Designing a minibinder against 17114_t:CDS:1

A tryptophan at the very end of the chain marked one edge of the binding site on 17114_t:CDS:1, a protein from Glomeromycetes. Beside it lay a patch of strands rich in isoleucine and leucine, bordered by polar and charged residues.

Target sequence: MSVETSVSAPPPPISRYGNINSIKPIPIQRSGTLTIKELRPWIRGFDITCIILQHLSRRILKTQQEVELHSFLVADETAVCTLVIWENGQHYRGGDIIHITHGETRVHEGSLELTVNKNFGKIKIIDW

Starting binder, 64 residues: LTPIEQFIIKIFGGASEAELRAFANQQSPLDRRFFLLIIEANAAGDGKRIFRLMIEYFREKKKQ

The predicted pose of the binder on its target:
């Protein structure tokens, strides 16, 4: 069973608190530029540059307002991970080089996911 | 999974150079050319070159 991250941390076997996904840690501030290999679960506030390898999925969330959630496989020189974008995800394609400010990480179904702070985060397509 | 996705996962998953070359040699001429270059950059520990090669690969794929 996957535990907290697919990148670095070993899995715990079983949680005494039932569904571990229902207890979400408060993210720890981690400023500066990181590579994918350096990502840890539940951190925020970092910058990261990566290339989009492939669009993985599109999901529509019908909570208060229709929101498109897009998942991508991304890579840098150190590793791969999943990026989840909640805004303007339809604009990104394989081969795009992106720079994220105020990045965040979470654990979803035992796997580490990269995402972008809802309030302060930005994704910029750059020309490398 | 596309060939580039499988290839990059294999590199960061620790596949041997022999495995990587075997995979590359099974691909289209464009993919093979770039994958072999990326294998060389990986062996040299040249992460910036790996990143640049991925970028150029996608630029060339768009021309097809």
């Amino acid at each position: 069973m996957s535990v907290e991250t697919s990148v670095s941390a070993p899995p715990p076997p079983i949680s005494r608190y039932g569904n571990i996904n229902s207890i979400k840690p408060i993210p720890i501030q981690r400023s500066g530029t990181l590579t994918i290999k350096e990502l840890r679960p539940w951190i925020r506030g970092f910058d990261i540059t990566c290339i989009i390898l492939q669009h993985l999925s599109r999901r529509i969330l019908k909570t208060q307002q229709e929101v498109e959630l897009h998942s991508f496989l991304v890579a840098d020189e150190t590793a791969v991970c999943t990026l989840v974008i909640w805004e303007n995800g339809q604009h990104y394609r394989g081969g795009d080089i992106i720079h994220i400010t105020h990045g965040e990480t979470r654990v979803h179904e035992g796997s580490l996911e990269l995402t972008v702070n809802k309030n302060f985060g930005k994704i910029k397509i750059i020309d490398w | 999974l596309t060939p580039i996705e499988q290839f990059i996962i294999k590199i960061f998953g620790g596949a041997s150079e022999a495995e990587l070359r075997a995979f590359a040699n099974q691909q289209s001429p464009l993919d093979r050319r770039f994958f072999l270059l990326i294998i060389e950059a990986n062996a040299a520990g040249d992460g910036k070159r790996i990143f640049r090669l991925m970028i150029e690969y996608f630029r060339e794929k768009k021309k097809q």

Every structure and outcome described here came from computational prediction, and none was measured.

The binder met the target with its first and fourth helices. From helix 1, E5 hydrogen-bonded to target Q54, I8 lay against target L53, and F12 covered target residues E77 to V80. From helix 4, F51, M54, I55 and F58 spread over the patch running from target L53 through I51 and I97 to the tryptophan, W128, while R59 formed a salt bridge with target D127. Each step altered the best binder so far, called the reference, and was compared with it.

The first step, I11F in helix 1, left predicted affinity about where it was. Neither isoleucine nor phenylalanine kept up a contact with the target, and the starting design remained the reference.

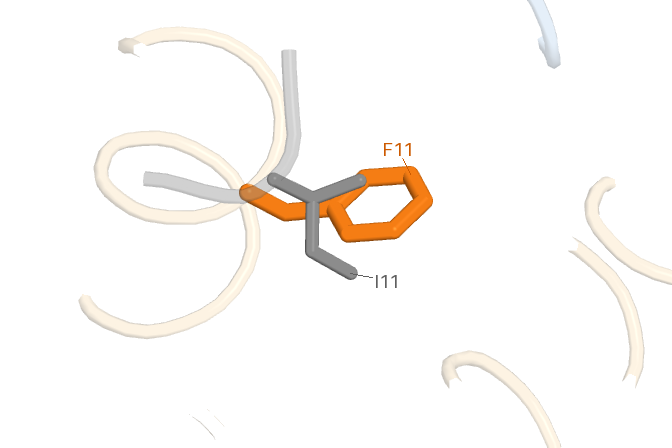
The I11F substitution, with the old side chain in gray and the new in orange; target residues, blue in the close-ups, were too distant to be drawn here. Throughout, dashed lines are the polar contacts of just the one model drawn; the text goes by what most predictions agree on, which may be fewer bonds.

The second step combined I4L in helix 1 with F51A in helix 4, and came out far behind in the prediction. Binder I4 had no lasting contact, whereas F51 had rested against target C50, I51, D76, I97 and W128. The variant could not be placed reliably on the target. Cutting the ring back to a methyl group was the likelier cause, although the substitutions were not tested separately, and both were dropped.

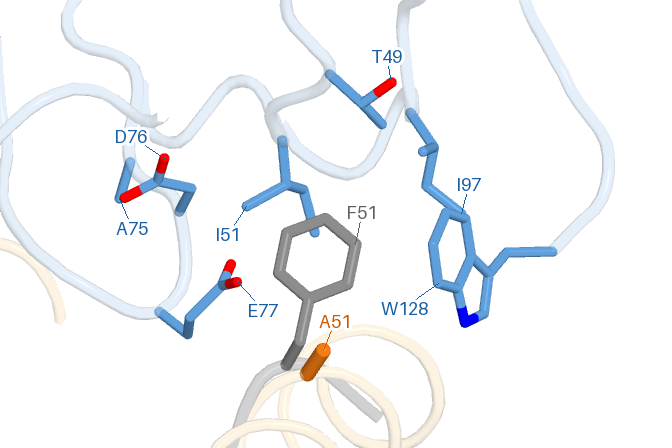
F51A, with the variant laid onto the earlier pose, among target I51, D76, I97 and W128.

With M54A, in helix 4, predicted affinity decreased. The methionine had leaned on target I51, and the alanine variant had no trustworthy docked position. Alanine was probably too short to supply that hydrophobic contact, and M54 stayed.

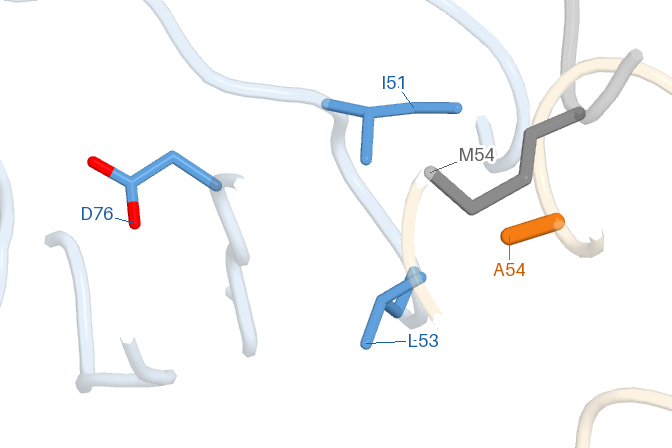
M54A beside target I51, L53 and D76.

The fourth step paired E5M with F58L and was expected to reduce affinity. Binder E5 had touched target L73 as well as bonding to Q54, and F58 had lain across target I51, L53, G94 and G95. The new pose was too uncertain to read. Losing either the polar group or the ring could have been responsible, and neither substitution was kept.

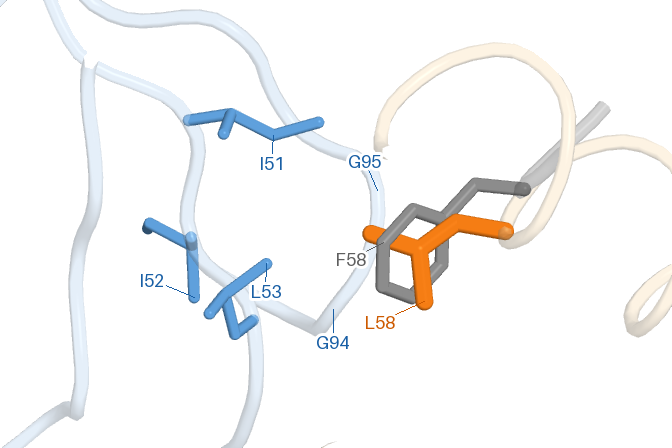
F58L with target I51, L53, G94 and G95.

F51Y came out about level with the reference in the prediction. The tyrosine stayed against target I51 and D76 but exchanged C50, I97 and W128 for A75 and E77. The binder shifted too: its M54 reached target L53 and its R59 reached W128, while its F12 lost E77 and T78. A ring bearing a hydroxyl thus seemed to be accommodated without net gain, and F51 was retained.

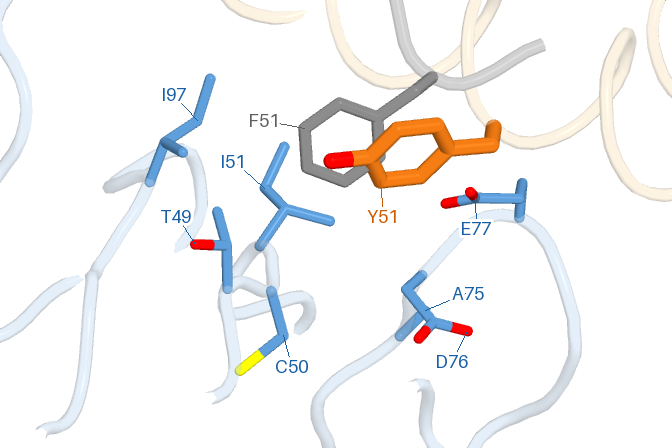
F51Y near target I51, A75, D76 and E77.

At the sixth step, E5K, predicted affinity increased greatly. Lysine gave up the hydrogen bond to target Q54 but lay along Q54 and L73 and extended to L56, while binder T2 gained its own hydrogen bond to Q54. Lysine has a long hydrocarbon stem and a charged tip, so it may have covered the leucines while keeping its end in water. This variant became the reference.

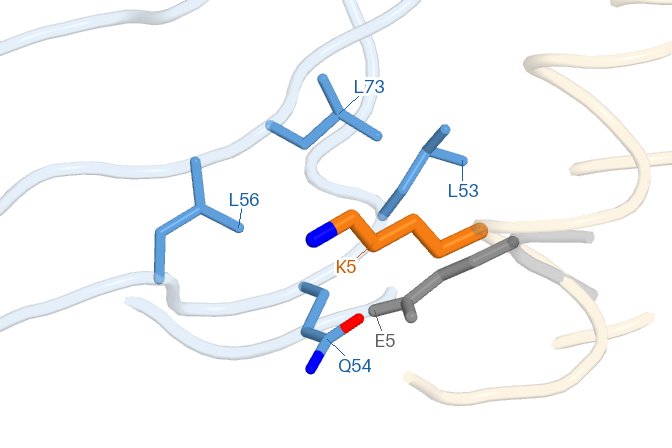
E5K with target L53, Q54, L56 and L73.

L1K and F58H, made together, were expected to reduce affinity sharply. Binder L1, ahead of helix 1, had only grazed target Q54, whereas F58 had sat on the hydrophobic strands. No dependable arrangement of the complex emerged. The smaller, more polar histidine plausibly suited target I51 and L53 poorly, though a contribution from L1K could not be excluded. The reference was unchanged.

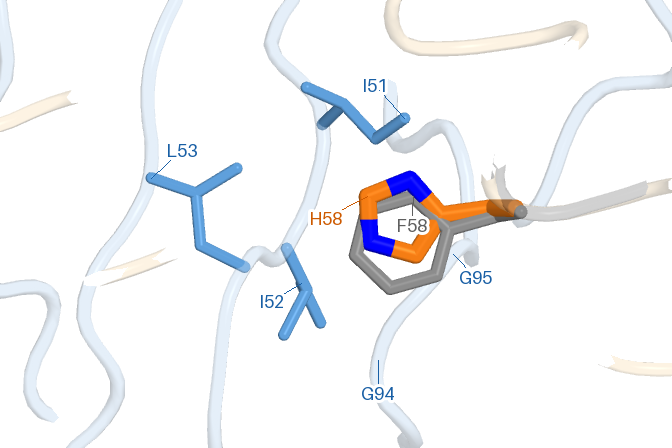
F58H, with the variant laid onto the earlier pose, near target I51, L53, G94 and G95.

The eighth step, K5L, fell far behind in the prediction. Leucine still touched target Q54 and L73 but no longer reached L56. Binder T2 also lost its hydrogen bond to Q54, and binder I9 lost a contact with L73. A wholly nonpolar side chain may have been a poor neighbor for the glutamine's amide, and lysine was kept.

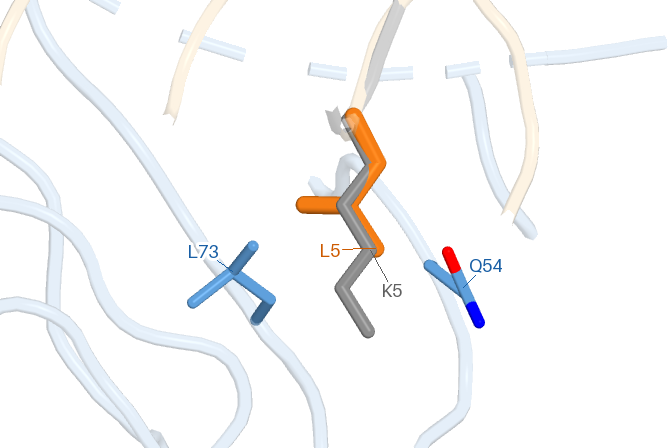
K5L, with the old binder laid onto the new pose, beside target Q54 and L73.

K5D made little difference to predicted affinity. Aspartate hydrogen-bonded to target Q54 and touched L73, while binder I8 gained target V80 and binder F51 gained I97. The T2 and I9 contacts disappeared just as they had with leucine, so their loss alone could not explain the previous result. Nor was positive charge required, and the contacts did not show why aspartate matched lysine when glutamate had not. The reference kept K5.

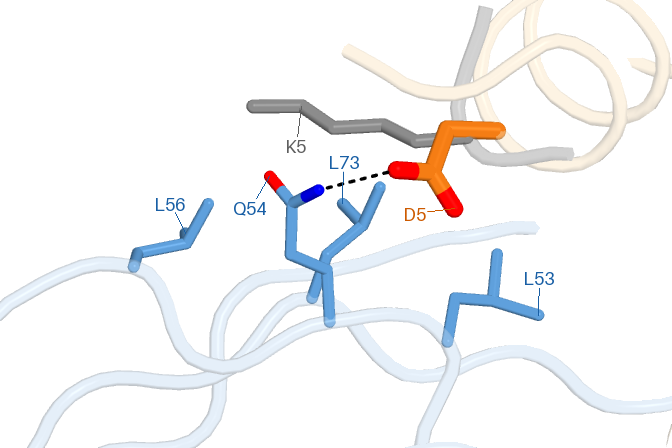
K5D among target L53, Q54, L56 and L73.

With F12Y, in helix 1, predicted affinity decreased steeply. Phenylalanine had fitted against target E77, T78, A79 and V80, and the tyrosine variant found no convincing placement. The added hydroxyl may have lacked room there, or been shielded from water without a hydrogen-bonding partner. The substitution was discarded.

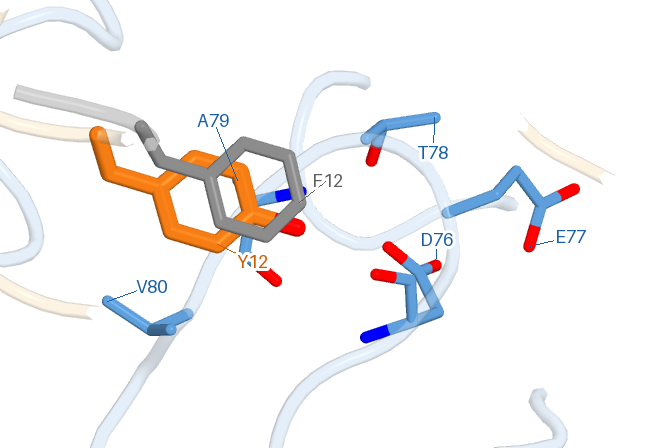
F12Y, with the variant laid onto the earlier pose, against target residues D76 to V80.

The eleventh step, K62R near the end of helix 4, was expected to enhance affinity. Lysine had made no persistent contact, but arginine formed a salt bridge with target D96, hydrogen-bonded to the backbone of G94 and rested on G95. Its broad guanidinium group can serve several acceptors at once, which apparently outweighed the nearby positive charge of target R93. R62 joined K5 in the new reference.

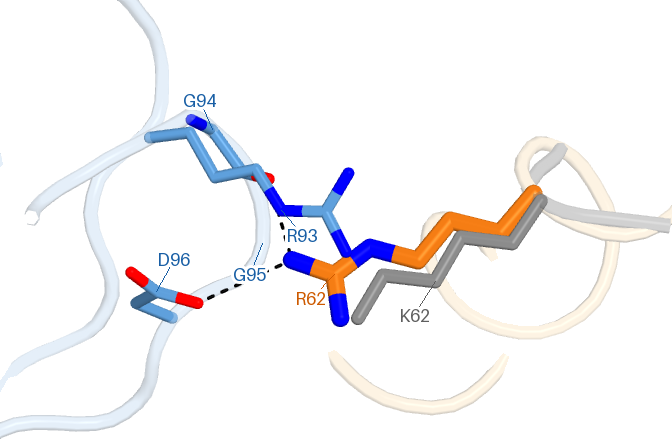
K62R with target R93, G94, G95 and D96.

F58L, this time alone, came out far behind in the prediction. Without the ring that had spanned target I51, L53, G94 and G95, the binder could not be positioned with any certainty. Leucine is also hydrophobic, so size and shape probably mattered: glycines leave the backbone exposed, and a flat ring can lie closely against it. F58 stayed.

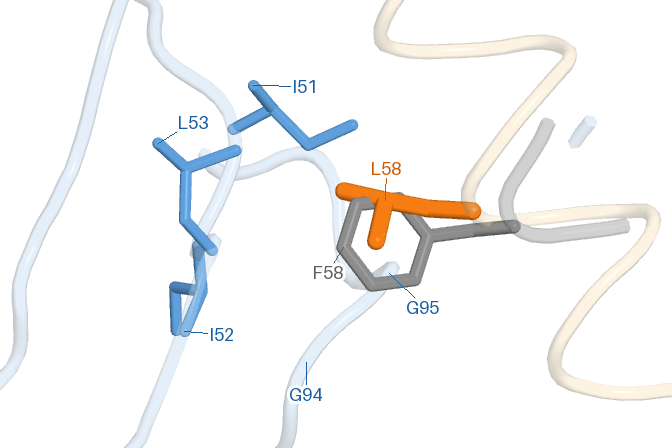
F58L beside target I51, I52, L53, G94 and G95.

The thirteenth step joined L1M with K5S, and the pair came out ahead in the prediction. Methionine only brushed target Q54 and L56. Serine gave up the lysine's contacts with target L56 and L73 but hydrogen-bonded to Q54, and binder F12 lost touch with V80. Unlike aspartate, serine made its bond while binder T2 kept its own, which may have helped. Both substitutions entered the reference.

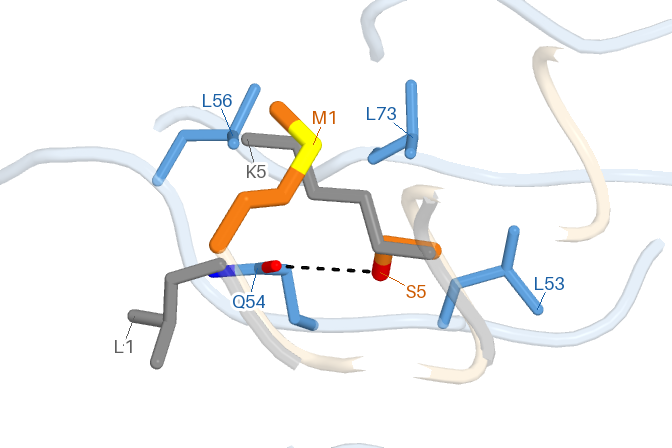
K5S and L1M with target L53, Q54, L56 and L73.

The reversal M1L left predicted affinity essentially unchanged. Leucine made the same glancing contacts with target Q54 and L56, which pointed to serine as the main source of the preceding gain. The reference retained M1.

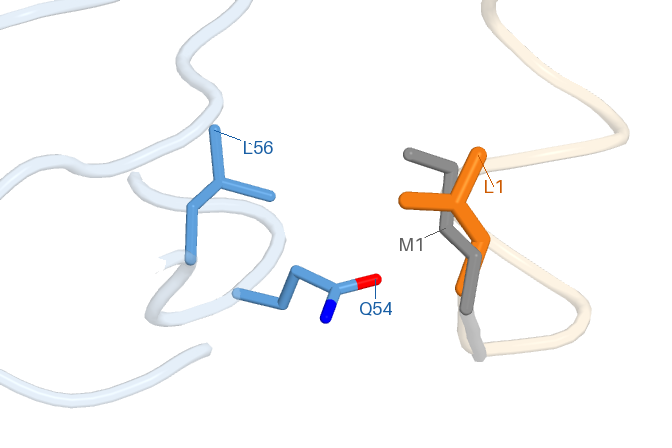
M1L near target Q54 and L56.

I38M, in helix 3, was expected neither to enhance nor to reduce affinity appreciably. Neither side chain engaged the target in a sustained way, and the substitution was not carried forward.

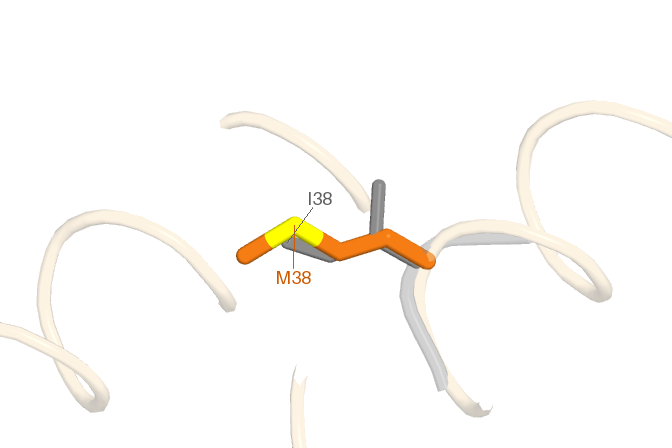
I38M, with no target residue near enough to be drawn.

The sixteenth step combined M1L with M54I and drew about level in the prediction. Binder position 1 again skimmed the target, while isoleucine kept the methionine's contact with target I51 and lost the one with A75. Set beside the alanine result, this suggested that position 54 needed enough hydrophobic bulk to reach I51, with some freedom of shape. The reference stood.

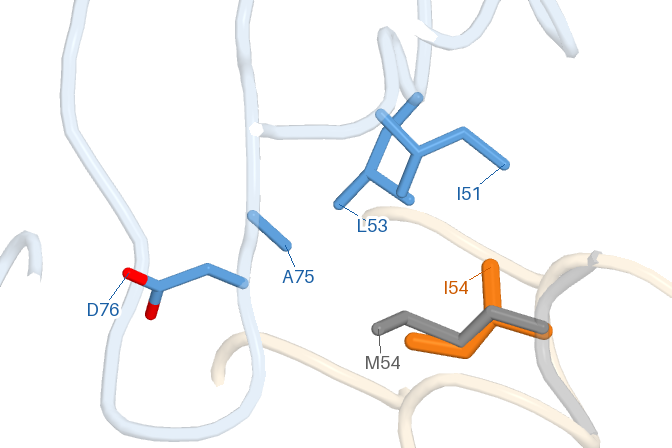
M54I among target I51, L53, A75 and D76.

The best design overall was therefore the one from the thirteenth step. It differed from the start by L1M, E5S and K62R, and came out far ahead of it in the prediction.

Final binder: MTPISQFIIKIFGGASEAELRAFANQQSPLDRRFFLLIIEANAAGDGKRIFRLMIEYFREKRKQ

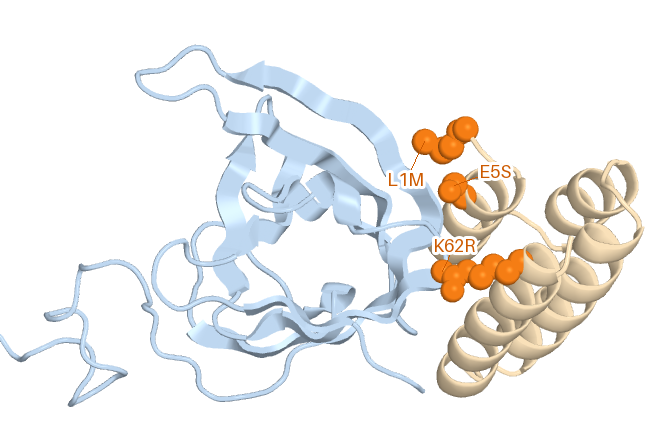
The final complex, with the target in pale blue, the binder in pale orange and the side chains changed by L1M, E5S and K62R as orange spheres.

Taken together, the predictions favored a hydrophobic center with polar contacts at its edges. In the center they favored phenylalanine at binder position 58, over target I51, L53, G94 and G95, and at position 12, against the E77 to A79 loop. Position 51 accepted either phenylalanine or tyrosine, and position 54 either methionine or isoleucine. Binder I8, I9 and I55 completed this surface but were never varied. At the edges, the preferred residues were arginine at position 62, reaching target D96 and the G94 backbone, and serine at position 5, sharing target Q54 with binder T2. Lysine and aspartate were the next choices at position 5, while the substitutions at positions 11 and 38, and leucine versus methionine at position 1, mattered little.

The predictions argued against leucine or the original glutamate at position 5, tyrosine at 12, alanine at 54 and leucine at 58. Alanine at 51 and histidine at 58 also appeared best avoided, although each was seen only alongside another substitution.